# Reading an antibody interface with a DUF2605 protein, variant by variant

The target was a DUF2605 domain-containing protein from Synechococcales, possibly a single domain of it: MNQEADALLESLLDSLLNDFNHWFKRGQELLKACPDSVMPRVEREAMGVRIDEGLKAIIATRALVNATPAAMAISMEAMTPWHQLVIEVWGLAARVSEANAKNSL

The starting binder was an antibody Fv, made of heavy-chain and light-chain variable domains: VH: QVQLVQSGAEVKKPGSSVKVSCKASGGSFKTYAIHWVRQAPGQGLEWMGIIFPLWGSTYYNQRFKGRVTITADESTSTAYMELSSLRSEDTAVYYCARSFKSRIRSNYLDVWGQGTLVTVSS VL: DIVMTQTPLSLSVTPGQPASISCRSSQSLVDSEGDNLLHWYLQKPGQSPQLLIYEASNRFSGVPDRFSGSGSGTDFTLKISRVEAEDVGVYYCMQSYAYPLTFGQGTKLEIK

The site lay on the target's helices, spanning L12 to R26 and M76 to S97. It mixed nonpolar side chains, such as L16, F20, W23, I87 and W90, with polar ones, such as D19, H22, E77 and H83. Numbering runs sequentially along each chain and follows no antibody scheme.

All structures and binding effects described here were computed, and none was measured. Each variant was compared with the current lead, initially the starting Fv, which could not be placed reliably on the target.

## The heavy-chain loops CDR-H3 and CDR-H2

Heavy-chain R103N, in CDR-H3, was computed to be neutral and was not kept. It exchanged a long, positive side chain for a short amide, but neither version had a dependable binding mode from which to read contacts.

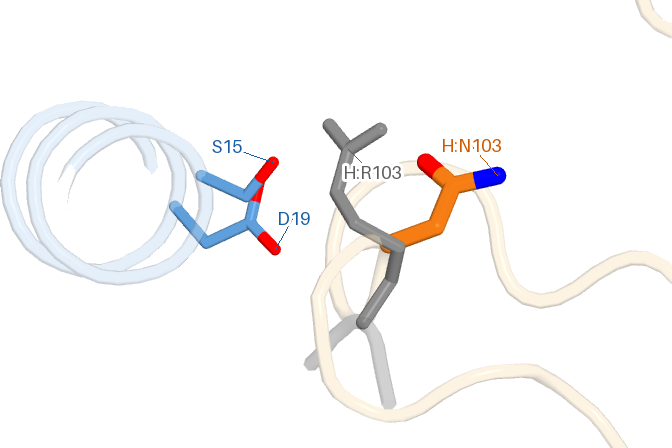
Heavy-chain R103N near target S15 and D19, with the old side chain in gray, the new one in orange and target residues in blue. Each close-up shows one of several predicted models, with close polar atoms joined by dashes; the text follows the consensus of the predictions, so the two can differ.

Heavy-chain Y59H + R105I left predicted affinity about the same, and the starting design remained the lead. With a smaller ring in CDR-H2 and a charge removed from CDR-H3, the antibody's placement was still uncertain.

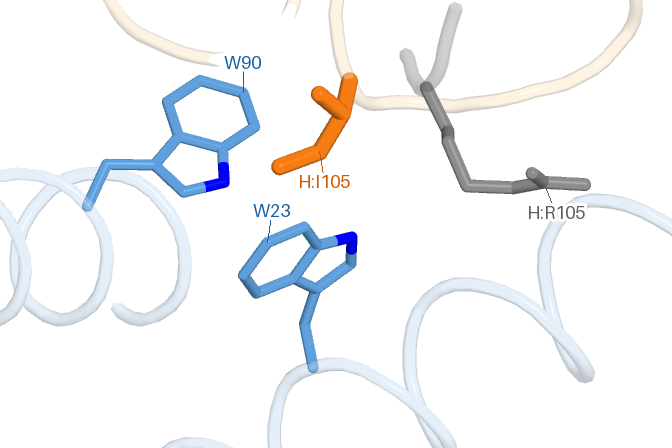
Heavy-chain R105I near target W23 and W90, with the old binder laid onto the new pose.

Heavy-chain W55Y, in CDR-H2, was expected to reduce affinity and was dropped. Tyrosine offers less nonpolar surface than tryptophan, though without a trustworthy complex the loss could not be traced to any contact.

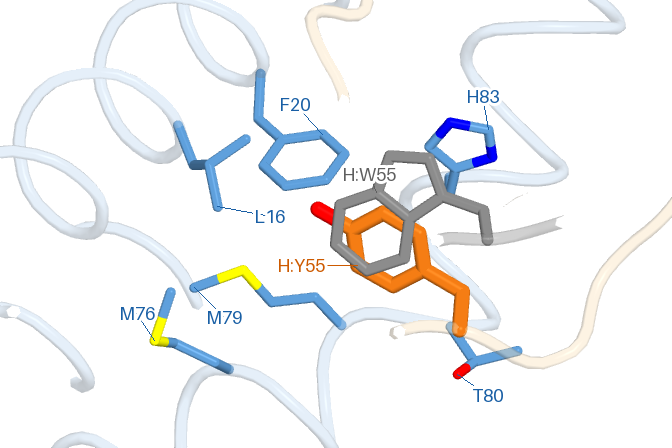
Heavy-chain W55Y with target L16, F20, M76, M79, T80 and H83.

Heavy-chain S57T, in the same loop, was expected to enhance affinity greatly, and this variant became the current lead. The complex was now well defined, with heavy-chain T57 hydrogen bonding to target H83 and resting against target H83 and I87. Threonine keeps serine's hydroxyl and adds a methyl group, which may have filled space along the helix while steadying the hydroxyl.

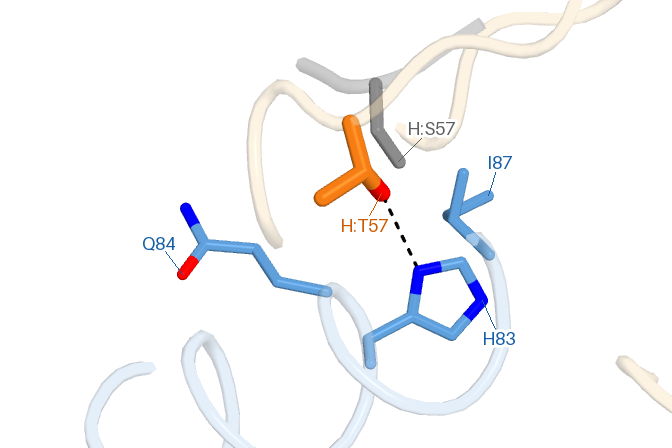
Heavy-chain S57T beside target H83, Q84 and I87.

## Heavy-chain loops against the target's nonpolar side chains

Heavy-chain T31L, in CDR-H1, was computed to be strongly unfavorable. Threonine had leaned on target L8 and L9, whereas leucine only grazed L9. A leucine might seem a natural partner for other leucines, but its longer, differently branched shape perhaps fitted this edge of the site poorly.

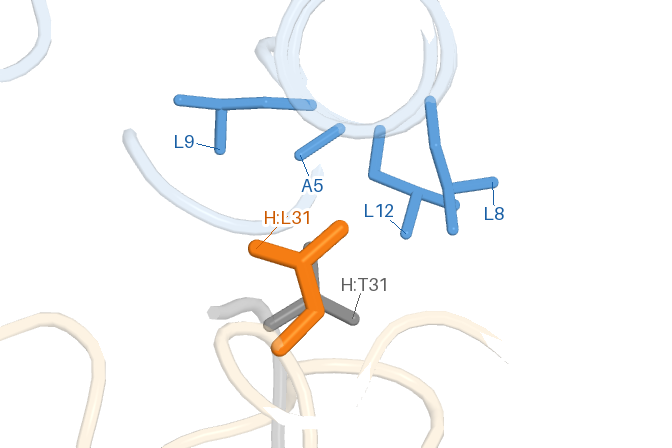
Heavy-chain T31L near target A5, L8, L9 and L12.

A large drop in affinity was expected for heavy-chain I104R. In the lead, this CDR-H3 isoleucine nestled among target D19, F20, W23, H83 and W90, and its backbone hydrogen bonded to W23. With arginine, the binding mode became uncertain. Burying a charge among aromatic rings probably cost more than the nearby aspartate could repay.

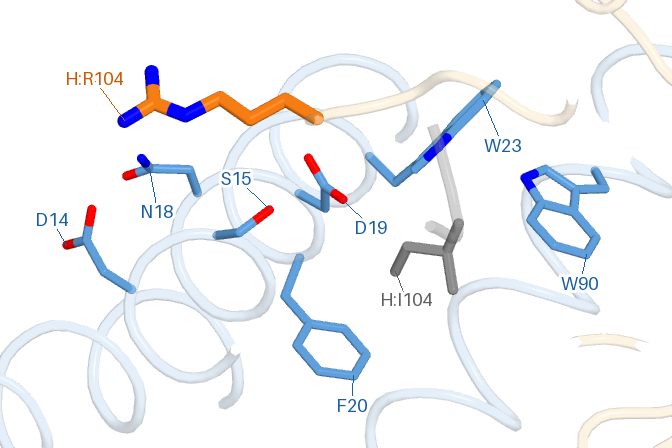
Heavy-chain I104R laid onto the earlier design's pose, with target residues including D19, F20, W23 and W90.

Heavy-chain W55Y, now made in the lead carrying T57, was computed to be highly unfavorable. Tryptophan had covered target L16, F20, M79, T80 and H83 and donated a hydrogen bond to the backbone of target M76. The tyrosine variant had no reliable placement. Its smaller ring and differently positioned donor likely could not supply the same packing and bonding together.

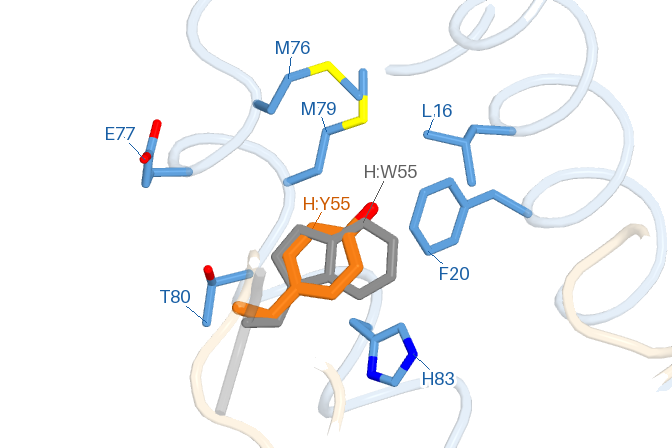
Heavy-chain W55Y among target residues including L16, F20, M76, M79 and H83.

## Light-chain CDR-L1 at target H22

Light-chain S32D was expected to leave affinity essentially unchanged, so serine stayed. A hydrogen bond to target H22 gave way to simple packing against that histidine, and heavy-chain T31 lost touch with target L9. The position appeared to accept either small polar side chain.

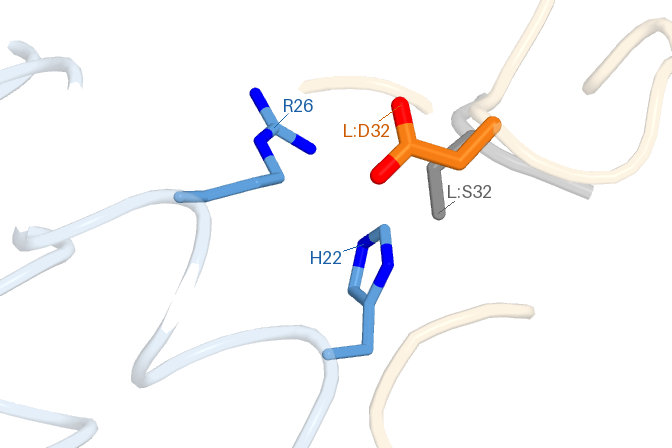
Light-chain S32D beside target H22 and R26.

## Around the target's aromatic rings

Heavy-chain I104V was expected to reduce affinity sharply. Valine is just one carbon shorter than isoleucine, yet the fit against target F20, W23 and W90 gave way to an ill-defined complex. Together with the arginine result, this suggested that the position needed both nonpolar character and enough reach.

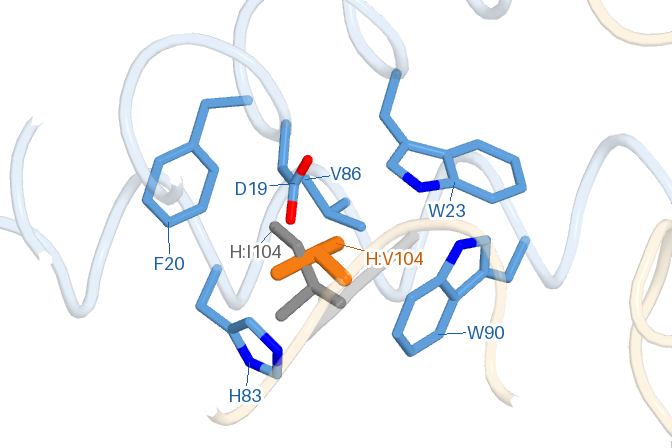
Heavy-chain I104V with target D19, F20, W23, H83, V86 and W90.

In CDR-H2, heavy-chain F52R was computed to be very unfavorable. Phenylalanine had lain against the rings of target H83 and W90, while the arginine variant could not be positioned with confidence. A flexible, charged side chain was presumably a poor substitute for a flat, nonpolar face.

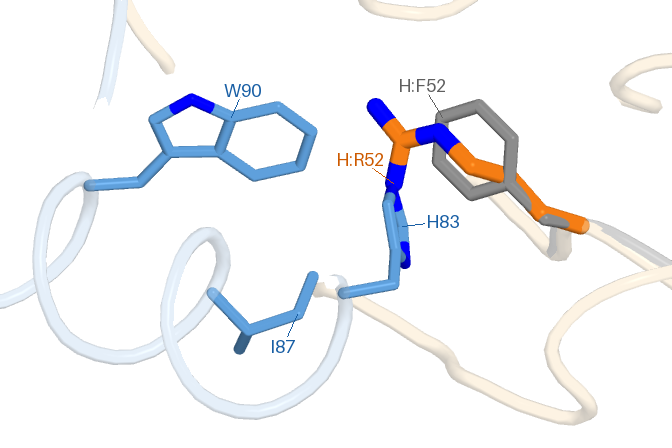
Heavy-chain F52R laid onto the earlier design's pose, near target H83, I87 and W90.

Heavy-chain W55F was expected to reduce affinity, and the lead again stood. Phenylalanine still met target L16, F20, M79 and H83 and packed against M76, but it lost the T80 contact and the hydrogen bond to the M76 backbone. Elsewhere, light-chain D31 reached target H22 and light-chain Y97 gained a backbone hydrogen bond to target R26, while heavy-chain K30 and T31 parted from target E77 and L9, respectively. Since neither smaller aromatic matched tryptophan, both its breadth and its ring NH may have mattered.

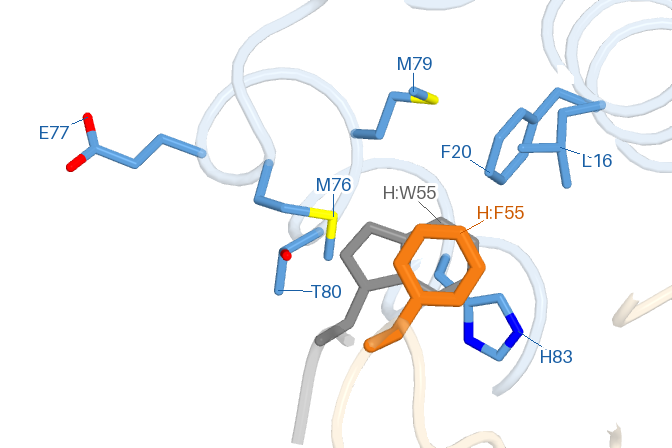
Heavy-chain W55F among target residues including L16, F20, M76, T80 and H83.

## CDR-H3 and CDR-L3 at the margin

Heavy-chain N107T + light-chain Y97E was computed to be favorable, and both changes joined heavy-chain S57T in the current lead. Heavy-chain position 107 made no lasting contact with the target in either form, and light-chain position 97 only brushed target W23 before and after. Heavy-chain T31 also lost its packing against target L8 and L9. These contacts did not explain the gain, and neither change could be credited alone.

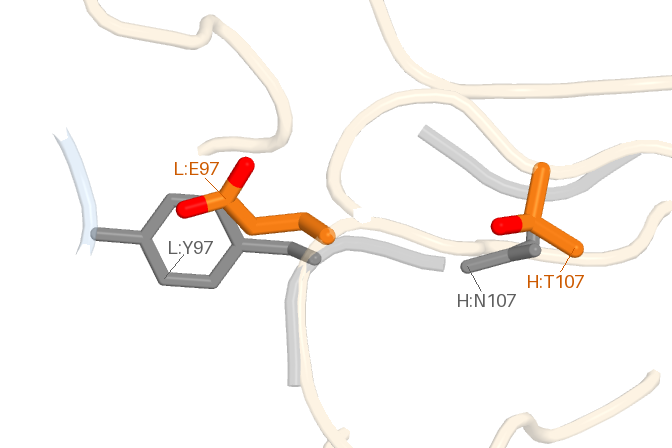
Light-chain Y97E and heavy-chain N107T, with no target residue close enough to be drawn.

## CDR-H2 at target H83

Heavy-chain T57N was expected to reduce affinity substantially. Asparagine kept both the hydrogen bond and the packing with target H83, but lost the contact that threonine made with target Q84 in this lead. Serine and asparagine can both form hydrogen bonds, so threonine's advantage probably came from its compact, branched shape and methyl group.

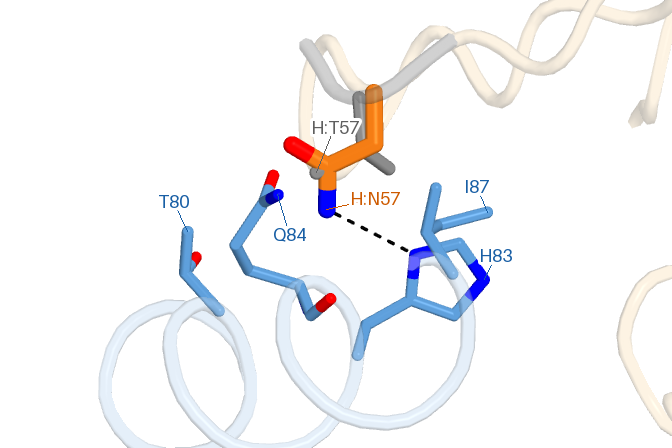
Heavy-chain T57N beside target T80, H83, Q84 and I87.

Heavy-chain F52T was computed to be unfavorable. Where phenylalanine had pressed against target H83 and W90, threonine scarcely reached H83. Target D19 also traded a salt bridge with heavy-chain R103 for a backbone hydrogen bond with heavy-chain R105. Neither a small polar residue nor a long charged one had replaced the ring well, pointing to a need for aromatic packing.

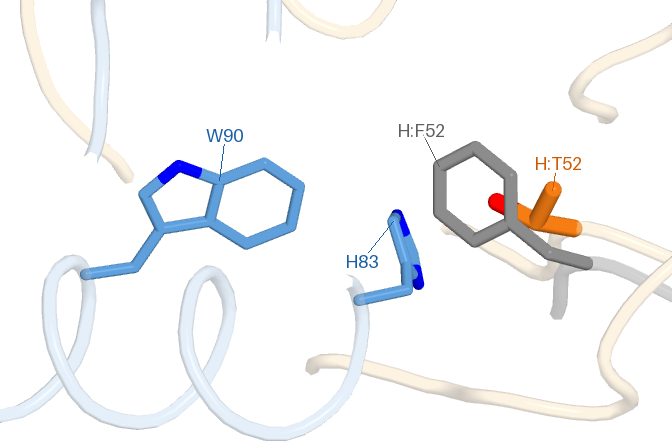
Heavy-chain F52T next to target H83 and W90.

## CDR-H1 and the target's acidic side chains

Heavy-chain K30R was computed to be neutral and was not carried forward. Lysine had formed a salt bridge with target E77, and arginine formed one with target D6 instead. One acidic partner seemed to serve about as well as the other.

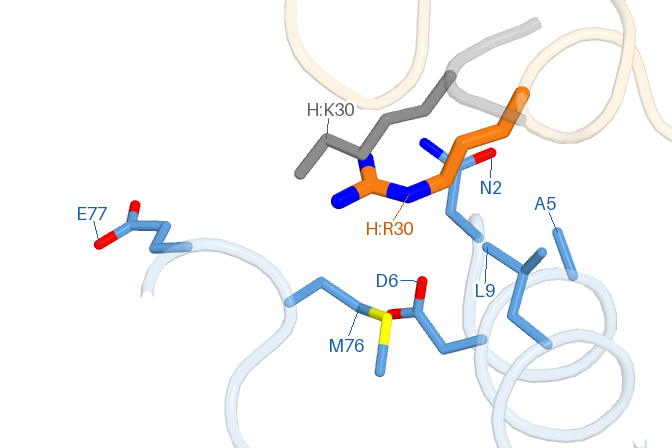
Heavy-chain K30R with target residues including D6, L9, M76 and E77.

For heavy-chain K30Y, the computed effect was strongly unfavorable. The salt bridge to target E77 disappeared, and tyrosine found no stable contact in its place. Set beside the arginine variant, this implied that a positive charge was useful here in this lead.

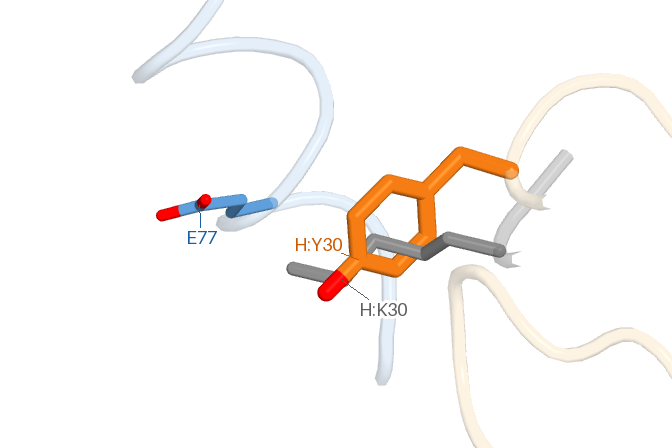
Heavy-chain K30Y near target E77.

## CDR-H2 and CDR-H3 along the helices

Heavy-chain Y59E was expected to reduce affinity greatly. The CDR-H2 tyrosine had rested on target I87 and W90, and with glutamate the complex was no longer well defined. The likely cause was the exchange of a broad ring for a water-loving carboxylate over a nonpolar patch.

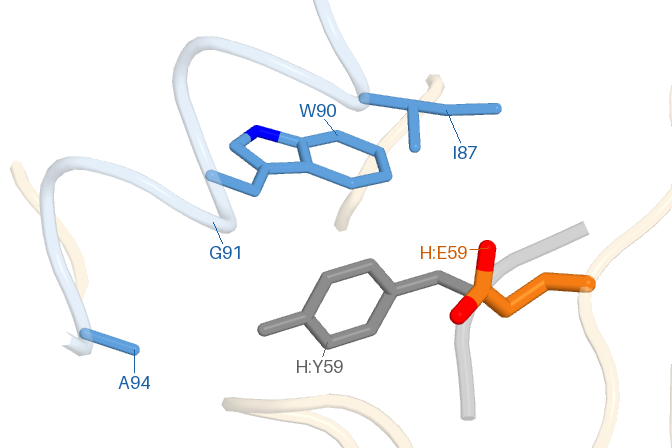
Heavy-chain Y59E with target I87, W90, G91 and A94.

Heavy-chain K101L, in CDR-H3, was expected to enhance affinity and was kept. Lysine had only skimmed target L12, whereas leucine packed against target L16. Further along the loop, heavy-chain S102 and R105 gained backbone hydrogen bonds to target S15 and D19, respectively. In exchange, heavy-chain R103 lost its salt bridge with target D19, heavy-chain I104 left target H83, and heavy-chain framework residue E74 came near the like-charged target E77. The nonpolar match and new hydrogen bonds apparently outweighed those costs.

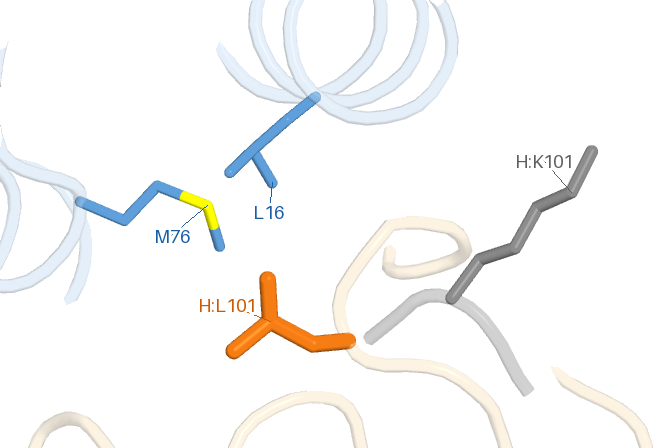
Heavy-chain K101L near target L16 and M76, with the old binder laid onto the new pose.

## The whole interface

The best design combined heavy-chain S57T + K101L + N107T with light-chain Y97E. It had a confidently modelled interface and was predicted to bind far better than the start.

Its sequence was: VH: QVQLVQSGAEVKKPGSSVKVSCKASGGSFKTYAIHWVRQAPGQGLEWMGIIFPLWGTTYYNQRFKGRVTITADESTSTAYMELSSLRSEDTAVYYCARSFLSRIRSTYLDVWGQGTLVTVSS VL: DIVMTQTPLSLSVTPGQPASISCRSSQSLVDSEGDNLLHWYLQKPGQSPQLLIYEASNRFSGVPDRFSGSGSGTDFTLKISRVEAEDVGVYYCMQSEAYPLTFGQGTKLEIK

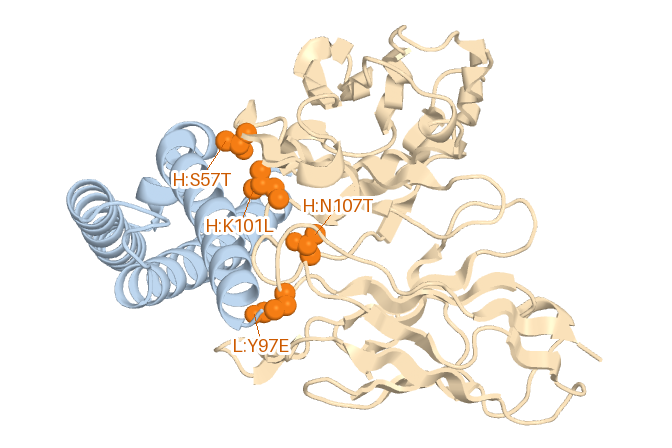
The whole final complex, with the target in pale blue, the binder in pale orange and side chains that differ from the start as orange spheres.

The predictions favored a binder that met this target's nonpolar helical surface with closely fitted heavy-chain side chains. In CDR-H2, that meant aromatic F52 and Y59 against target W90, a broad W55 spanning target L16, F20 and M79 while bonding to the M76 backbone, and T57 offering both a hydroxyl and a methyl near target H83. In CDR-H3, it meant I104 against target F20 and W23, and L101 against target L16.

Polar positions around this core appeared more flexible. Light-chain position 32 accepted serine or aspartate beside target H22. Heavy-chain position 30 favored lysine or arginine over tyrosine, although its salt bridge was not among the final contacts. The final model paired heavy-chain R105 with target D19 and light-chain E97 with target R26, but no variant isolated the value of those salt bridges.

The predictions argued against placing charges at heavy-chain positions 52, 59 or 104, shrinking heavy-chain F52, W55 or I104, and putting leucine at heavy-chain position 31. Within the core, even a single carbon, as between serine and threonine or valine and isoleucine, made a large difference to predicted affinity.